The target is the REDY-like protein HapK from Mycobacteriaceae.

Target sequence: MPISAVNTFRLRSGVTAEQFERFSADLDRPTCLAFDVVLGFEVYLVDGADGASEATGDVTGASADVVEIMTVSSWPEWERVRDSSPELKPVVQRFDELVEPGSVATLLTRKTTLPQEI

Starting nanobody, numbered sequentially along the chain: QVQLVESGGGSVQAGGSLRLSCAASGSIRPSLRMAWFRQAPGKGREGVAVIGLDEKYLDAVKGRFTISQDNAKNTLYLQMNSLKPEDTAMYYCAAVNTGLIGTQSLEEGYYNYWGQGTQVTVSS

This is the structural model for those sequences.
């Protein structure tokens, strides 16, 4: 059963959206998408929130600068790959340089499958 | 939620060894990243070791301390050899659910869950 992980976080003070987008395009997405378990990886820059309260201004209830959605064929297999693949070392290092500590939140989701009833 | 319980602290003379353990329970799916921190009296809490893709250590403990993990028991270890009086501190286990990409940071702010600590005292 495919899992879509919805990941939100803030960028560190002084880090621009362009710096993160460059990391995403040149390193993060290409590296992650090369694994067979990764079916998709979409990254969105947050331009603001409409109608949301300050207490609930994002997907996870905290302010966010980036939303990532990674779809994997198996979450346990992704966890194994993530924790054992040396190709991900520069991704982890750069992510830690750009992202505000303690701001990362993740929802593990599954796509709805029930068809519309007549 | 995640509960962390440290054990293995105690008193030892300089040059001695101790092995700390941290048992994790609760919502600990394989995505949990764990680390060791310490706090000496009157000082801030500092990262000691984290295990992920690599092992990362505080410079002051490199070569003397070894972090390891038993995934089957959800237990984190810190083997502390050649202990010095300056290693005297309360040692804390810390954890975070990492989501997509795990952290290898020794920054305190990355970690959401904390144990109550175990005291290590090294006498000269």
């Amino acid at each position: 059963m495919p899992i879509s992980a919805v990941n939100t976080f803030r960028l560190r003070s002084g880090v621009t959206a362009e710096q993160f987008e460059r990391f995403s395009a040149d390193l993060d997405r290409p590296t992650c998408l090369a694994f067979d378990v990764v079916l998709g990886f979409e990254v969105y820059l947050v331009d603001g929130a409409d109608g949301a309260s300050e207490a609930t201004g994002d997907v996870t209830g905290a302010s966010a600068d980036v939303v990532e959605i990674m779809t994997v064929s198996s979450w346990p297999e992704w966890e194994r790959v993530r924790d054992s693949s040396p190709e991900l070392k520069p991704v982890v290092q750069r992510f830690d340089e750009l992202v505000e500590p303690g701001s990362v939140a993740t929802l593990l989701t599954r796509k709805t499958t029930l068809p519309q009833e007549i | 939620q995640v509960q962390l319980v440290e054990s293995g602290g105690g008193s030892v003379q300089a040059g001695g060894s101790l092995r700390l353990s941290c048992a994790a329970s609760g919502s600990i799916r394989p995505s949990l990243r764990m680390a060791w921190f310490r706090q000496a009296p009157g000082k801030g809490r500092e990262g000691v070791a984290v295990i992920g893709l690599d092992e990362k250590y505080l410079d002051a403990v490199k070569g003397r301390f070894t972090i390891s993990q038993d995934n089957a028991k959800n237990t984190l270890y810190l083997q502390m050899n050649s202990l010095k009086p300056e290693d005297t501190a309360m040692y804390y286990c810390a954890a975070v659910n990492t989501g997509l990409i795990g952290t290898q940071s020794l920054e305190e702010g990355y970690y959401n869950y904390w144990g109550q600590g175990t005291q290590v005292t090294v006498s000269s």

All structures and binding outcomes here come from prediction, and none has been measured.

## Step 1: Thr98Asp and Ser105Val

Together, Thr98Asp and Ser105Val in the binder's CDR3 are predicted to destabilize the complex severely. In the starting design, Thr98 hydrogen-bonds to target Arg82, and Ser105 only grazes target Asp96. An aspartate might seem a natural partner for arginine, but the variant cannot be placed reliably on the target, so no new contacts explain the loss. The starting design remains the parent.

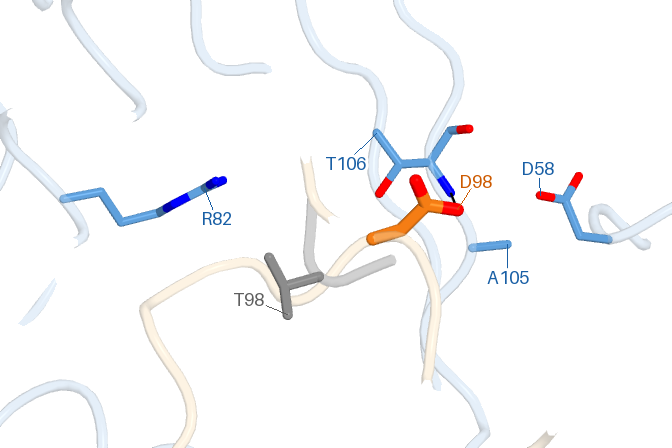
Thr98Asp near target Arg82 and Thr106, with the old side chain in gray, the new one in orange and target residues in blue. Dashes in these pictures mark polar contacts in a single prediction; the text counts only contacts that most of the models share.

## Step 2: Pro30Gly and Thr98Leu

Pro30Gly in CDR1 and Thr98Leu in CDR3 are predicted to stabilize the complex. Binder position 30 skims target Glu79 both before and after. Leu98 rests against target Arg82 in place of the threonine's hydrogen bond, and binder Arg33 loses its salt bridge to target Asp83. Arginine's long aliphatic stem can suit a nonpolar neighbor, which may explain the gain, though neither mutation is tested alone. Both are carried into the new parent.

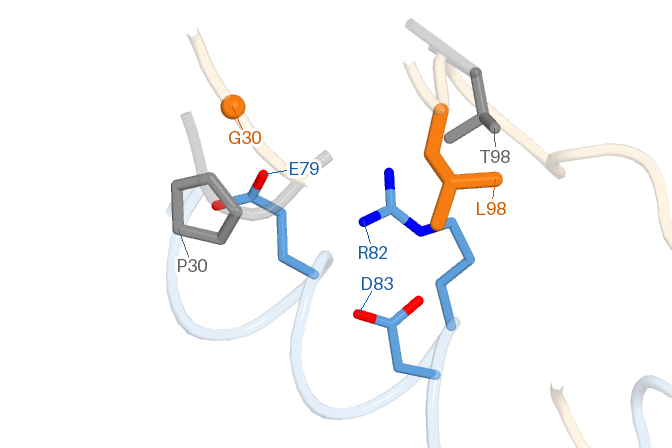
Thr98Leu and Pro30Gly with target Glu79, Arg82 and Asp83.

## Step 3: Ser31Ile, Arg33Ser, Leu98Phe and Gly109Leu

The combination of Ser31Ile, Arg33Ser, Leu98Phe and Gly109Leu is predicted to destabilize the complex. Ile31 cannot make the serine's hydrogen bond to target Arg82, and Ser33 has no lasting contact. Phe98 lies against target Val104 instead of Arg82, while Leu109 trades a backbone bond with target Gly102 for contact with target Pro101. Binder Gly99 also shifts its backbone bond from Arg82 to target Thr106. CDR3 appears to be seated less well, and the parent is kept.

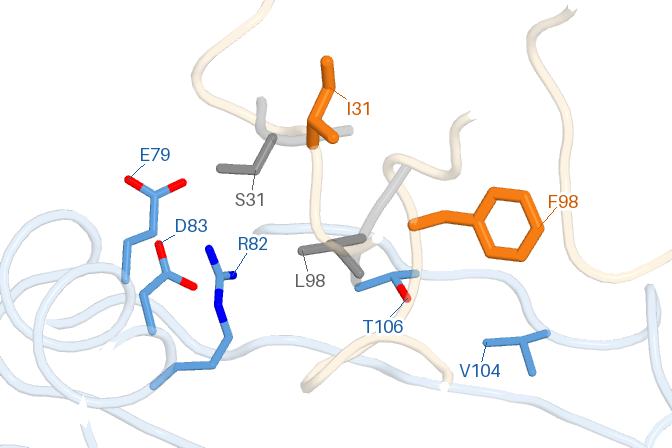
Leu98Phe and Ser31Ile with target Glu79, Arg82, Asp83, Val104 and Thr106.

## Step 4: Leu100Ala

On its own, Leu100Ala in CDR3 is predicted to destabilize the complex greatly. Leu100 nestles among target Asn7, Met70 and Trp75. Alanine keeps the backbone hydrogen bond to target Trp78 but is too short for those side-chain contacts. The loss spreads along the loop, with binder Ile101 leaving target Val92 and binder Tyr110 no longer lying against target Asp96. This suggests that hydrophobic bulk at position 100 anchors CDR3, and the parent keeps its leucine.

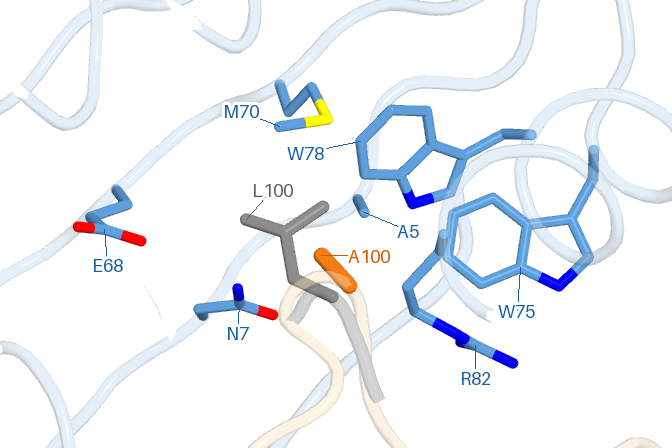
Leu100Ala among target Asn7, Met70, Trp75 and Trp78.

## Step 5: Gly99Arg and Glu107Pro

A large destabilization is predicted for Gly99Arg with Glu107Pro, both in CDR3. In the parent, the Gly99 backbone hydrogen-bonds to target Arg82, and Glu107 forms a salt bridge with target Arg12. The variant has no dependable binding geometry. Crowding at position 99 could contribute, as could proline's rigid backbone and lack of charge. Neither mutation is kept.

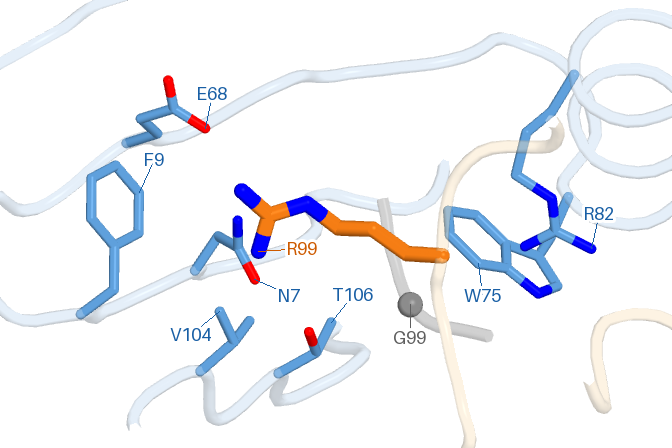
Gly99Arg laid onto the earlier design's pose, near target Trp75, Arg82, Val104 and Thr106.

## Step 6: Ile101Val and Glu107Tyr

Pairing Ile101Val with Glu107Tyr in CDR3 is predicted to destabilize the complex sharply. The parent's Ile101 leans on target Val92, and valine offers a shorter reach. Tyrosine lacks the negative charge that pairs Glu107 with target Arg12. Either change might loosen the loop, but the variant's placement is too uncertain to tell. The parent stands.

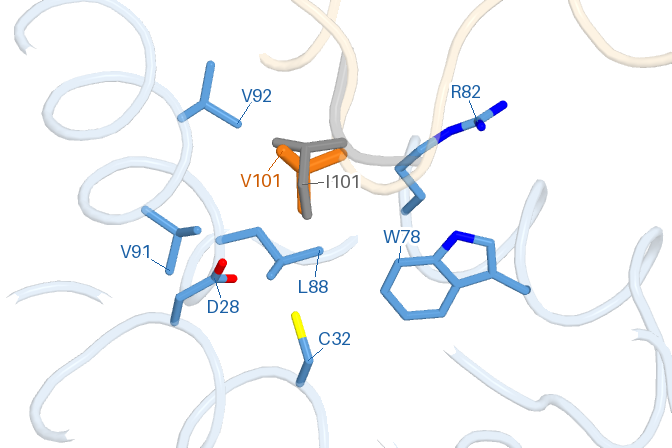
Ile101Val near target Trp78, Leu88, Val91 and Val92.

## Step 7: Leu53Phe, Asp54Glu, Ile101Thr and Glu107Gln

Leu53Phe and Asp54Glu in CDR2, with Ile101Thr and Glu107Gln in CDR3, are predicted to be strongly destabilizing. The parent's Leu53 lies along target Asp83, Ser84, Ser85, Leu88 and Lys89, and its Asp54 pairs with that lysine. Both become larger, while position 101 turns polar and position 107 loses its charge. No trustworthy model of the complex emerges to separate these effects, and all are dropped.

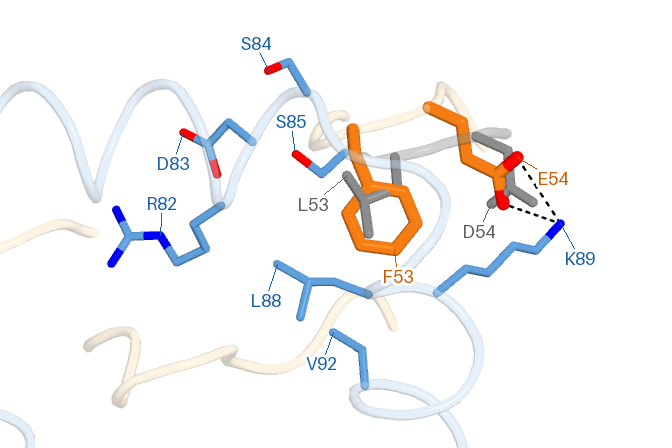
Leu53Phe and Asp54Glu beside target Asp83, Ser84, Ser85, Leu88 and Lys89.

## Step 8: Leu53Gly, Gly99Asp, Ile101Val and Gly102Val

Combining Leu53Gly, Gly99Asp, Ile101Val and Gly102Val is predicted to destabilize the complex heavily. Binder positions 53 and 101 give up hydrophobic bulk. Side chains also replace binder Gly99, whose backbone bonds to target Arg82, and binder Gly102, which brushes target Arg82 and Val92. Lost packing and a crowded loop are plausible causes, but the variant's position on the target is unresolved. The parent is unchanged.

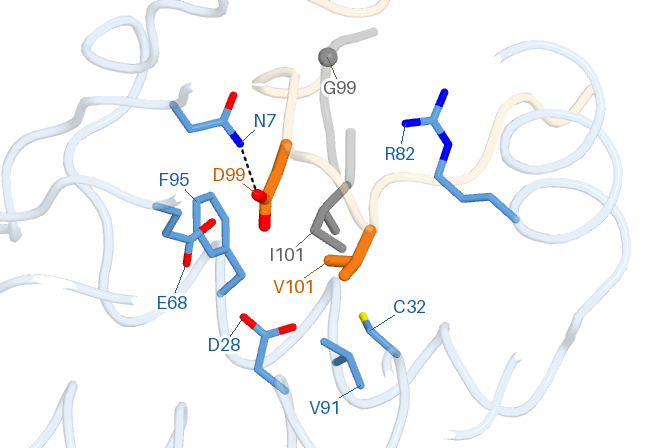
Ile101Val and Gly99Asp with target Asn7, Asp28, Glu68, Arg82, Val91 and Phe95.

## Step 9: Asp54Tyr

Asp54Tyr in CDR2 is predicted to leave the stability of the complex about the same. Tyrosine gives up the salt bridge to target Lys89 but lies against that lysine and target Gln93. Elsewhere, binder Lys56 gains a salt bridge to target Asp96, while binder Thr103 loses its hydrogen bond to it. The exchanges seem to balance, suggesting that the charge at position 54 is dispensable. The parent retains Asp54.

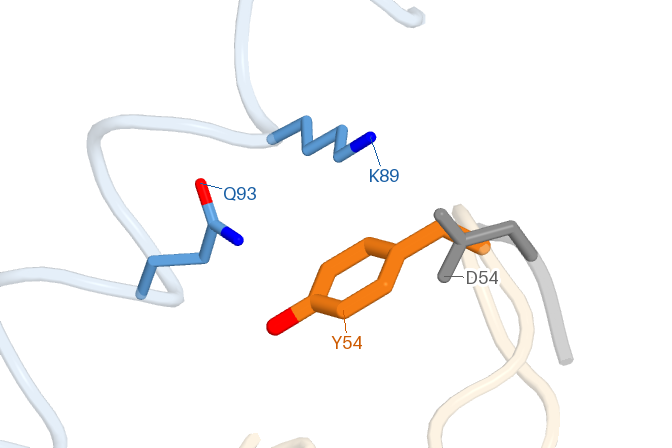
Asp54Tyr with target Lys89 and Gln93.

## Step 10: Tyr110Trp

The CDR3 mutation Tyr110Trp is predicted to stabilize the complex greatly. Tyrosine hydrogen-bonds to target Arg12 and to the backbone of target Asp96 and Val99, while resting on Asp96 and target Pro101. Tryptophan gives up those bonds and spreads across Asp96, Val99 and Pro101. Binder Ser31 gains a hydrogen bond to target Asp83, and binder Asp54 loses its salt bridge. The broader ring probably covers this valine and proline surface well enough to outweigh the polar losses. This variant becomes the parent.

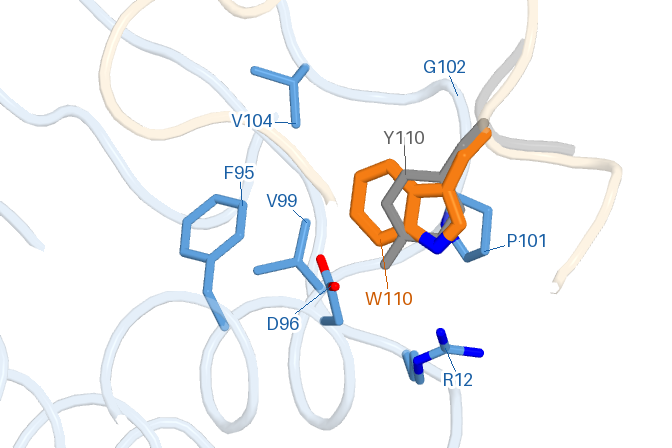
Tyr110Trp with target Arg12, Asp96, Val99 and Pro101.

## Step 11: Gly99Trp

With Gly99Trp in CDR3, the complex is predicted to be destabilized. The backbone hydrogen bond to target Arg82 survives, and the ring adds contact with target Thr106 and Leu108, so the contacts alone do not explain the result. The loop may need glycine's small size or backbone freedom here, which would also fit the arginine and aspartate variants. Gly99 stays in the parent.

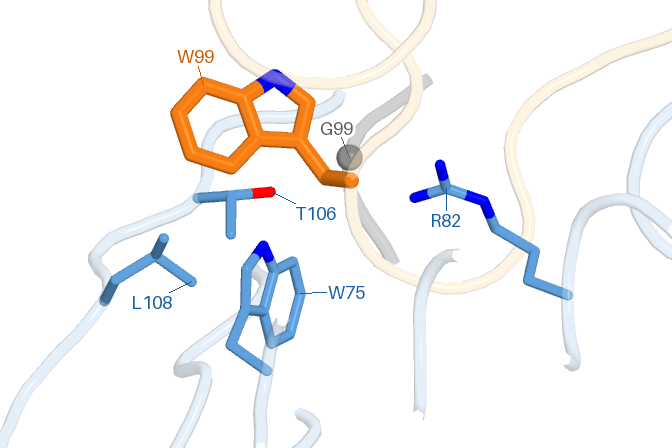
Gly99Trp near target Trp75, Arg82, Thr106 and Leu108.

## Step 12: Val96Leu, Asn97Ile, Leu100Ile and Ile101Tyr

Together in CDR3, Val96Leu, Asn97Ile, Leu100Ile and Ile101Tyr are predicted to stabilize the complex. Binder positions 96 and 97 make no lasting target contact before or after. Ile100 keeps the leucine's contacts with target Asn7, Met70 and Trp78, exchanging target Trp75 for Ala5.

Where Ile101 touched target Trp78 and Val92, Tyr101 lies against target Val91 and Phe95 and hydrogen-bonds to target Asp28 and Glu68. An aromatic ring with a hydroxyl tip suits such a mix of nonpolar and acidic groups, although its share of the gain is not isolated. Binder Asp54 also regains its salt bridge. All four mutations pass into the new parent.

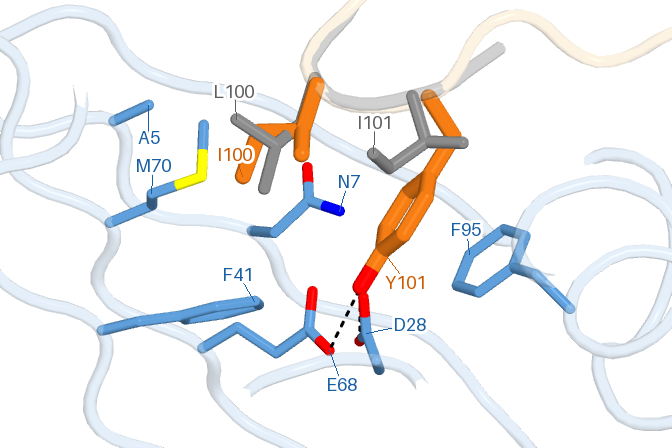
Leu100Ile and Ile101Tyr among target Ala5, Asn7, Asp28, Glu68, Met70 and Phe95.

## Step 13: Gln104Asp and Asn112Gln

Little change in stability is predicted for Gln104Asp with Asn112Gln in CDR3. Gln104 makes a backbone hydrogen bond to target Asp96, whereas Asp104 instead brings a like charge close to it. Binder position 112 has no lasting contact either way, and binder Glu107 newly touches target Pro101. The contacts do not make clear why the expected repulsion is tolerated. The parent is retained.

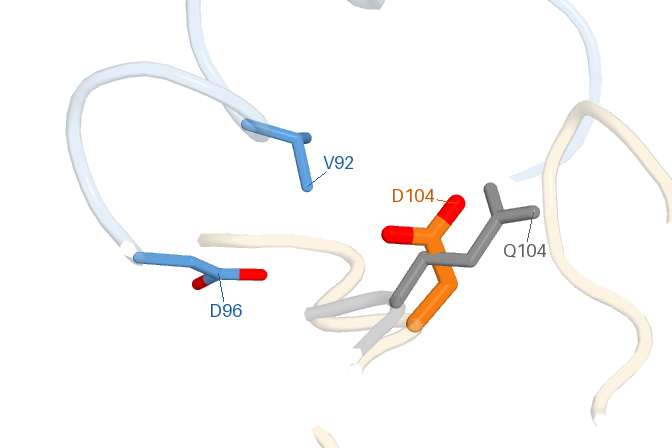
Gln104Asp near target Val92 and Asp96.

## Step 14: Gly30Asp, Leu53Ile, Ser105Ile and Gly109Asn

As a group, Gly30Asp, Leu53Ile, Ser105Ile and Gly109Asn are predicted to destabilize the complex. Binder position 30 remains free of steady contact. Ile53 keeps target Ser85 and Lys89 and gains Leu88, but loses Asp83 and Ser84. Ile105 and Asn109 press more closely on target Asp96 and Pro101, respectively. Isoleucine's branching near the backbone may fit the CDR2 site less well, though any of the mutations could be responsible. None is kept.

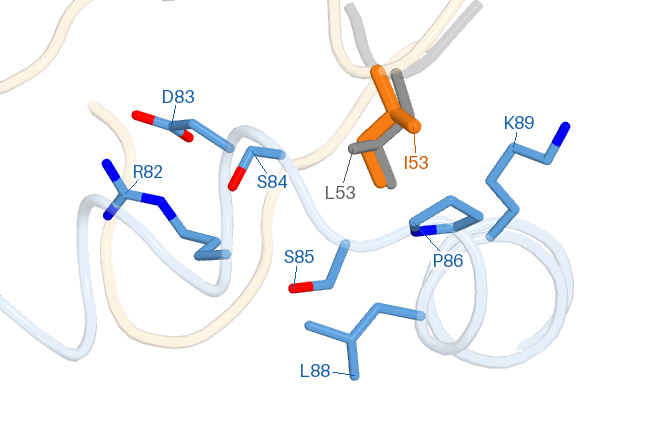
Leu53Ile along target Asp83, Ser84, Ser85, Leu88 and Lys89.

## Step 15: Gly30Tyr, Leu53Tyr, Gly99His and Gly109Asn

Gly30Tyr, Leu53Tyr, Gly99His and Gly109Asn are together predicted to destabilize the complex. Tyr30 and Asn109 make only glancing contacts. Tyr53 leaves target Asp83, Ser84 and Ser85, lying against Leu88, Lys89 and Val92 and hydrogen-bonding to the Arg82 backbone. His99 keeps its backbone bond to target Arg82, touches target Val104 and hydrogen-bonds to target Thr106. As with Trp99, added contacts bring no net gain, perhaps because the loop prefers glycine. The parent stays.

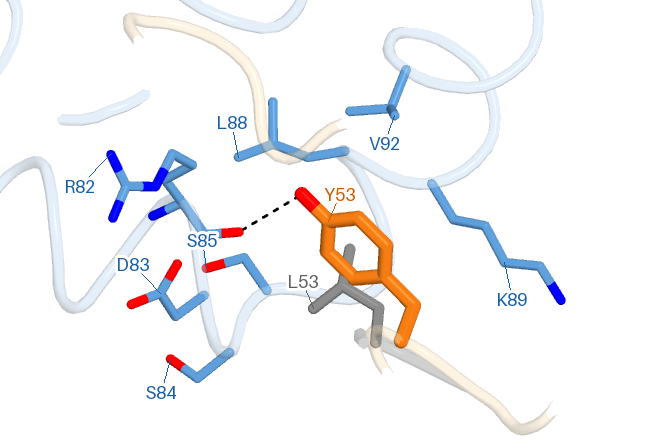
Leu53Tyr with target Arg82, Leu88, Lys89 and Val92.

## What the predictions favor

The best design comes from step 12 and carries Pro30Gly, Val96Leu, Asn97Ile, Thr98Leu, Leu100Ile, Ile101Tyr and Tyr110Trp. It is predicted to form a far more stable complex than the starting nanobody, with a confidently modelled interface.

Final sequence: QVQLVESGGGSVQAGGSLRLSCAASGSIRGSLRMAWFRQAPGKGREGVAVIGLDEKYLDAVKGRFTISQDNAKNTLYLQMNSLKPEDTAMYYCAALILGIYGTQSLEEGWYNYWGQGTQVTVSS

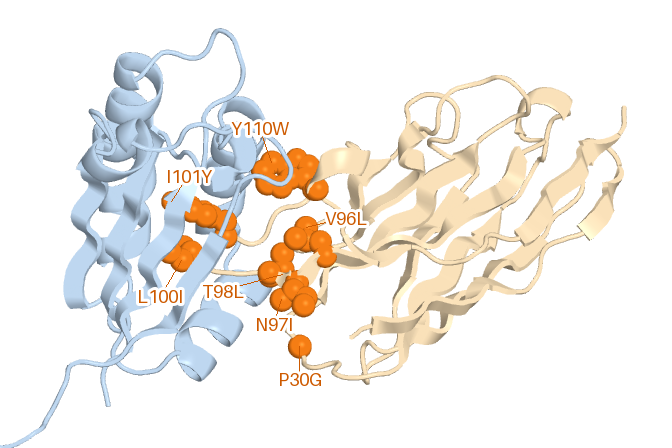
The final complex, with the target in pale blue, the binder in pale orange and side chains that differ from the start as orange spheres.

CDR3 carries most of the interface. The clearest evidence, from single mutations, favors a bulky aliphatic residue at binder position 100 against target Asn7 and Met70, tryptophan at 110 over target Val99 and Pro101, and glycine at 99, whose backbone bonds to target Arg82.

Combined mutations also support leucine at binder position 98 beside Arg82, and tyrosine at 101 reaching past target Val91 and Phe95 to Asp28 and Glu68. Every variant lacking binder Leu53, which lies along target Asp83 to Lys89, or binder Glu107, which pairs with target Arg12, is predicted to be less stable, though each carries other changes. Binder positions 54 and 104 appear more tolerant.

The predictions argue against shrinking binder position 100 or adding a side chain at 99 and, less conclusively, against smaller residues at 101 or replacing Leu53 or Glu107.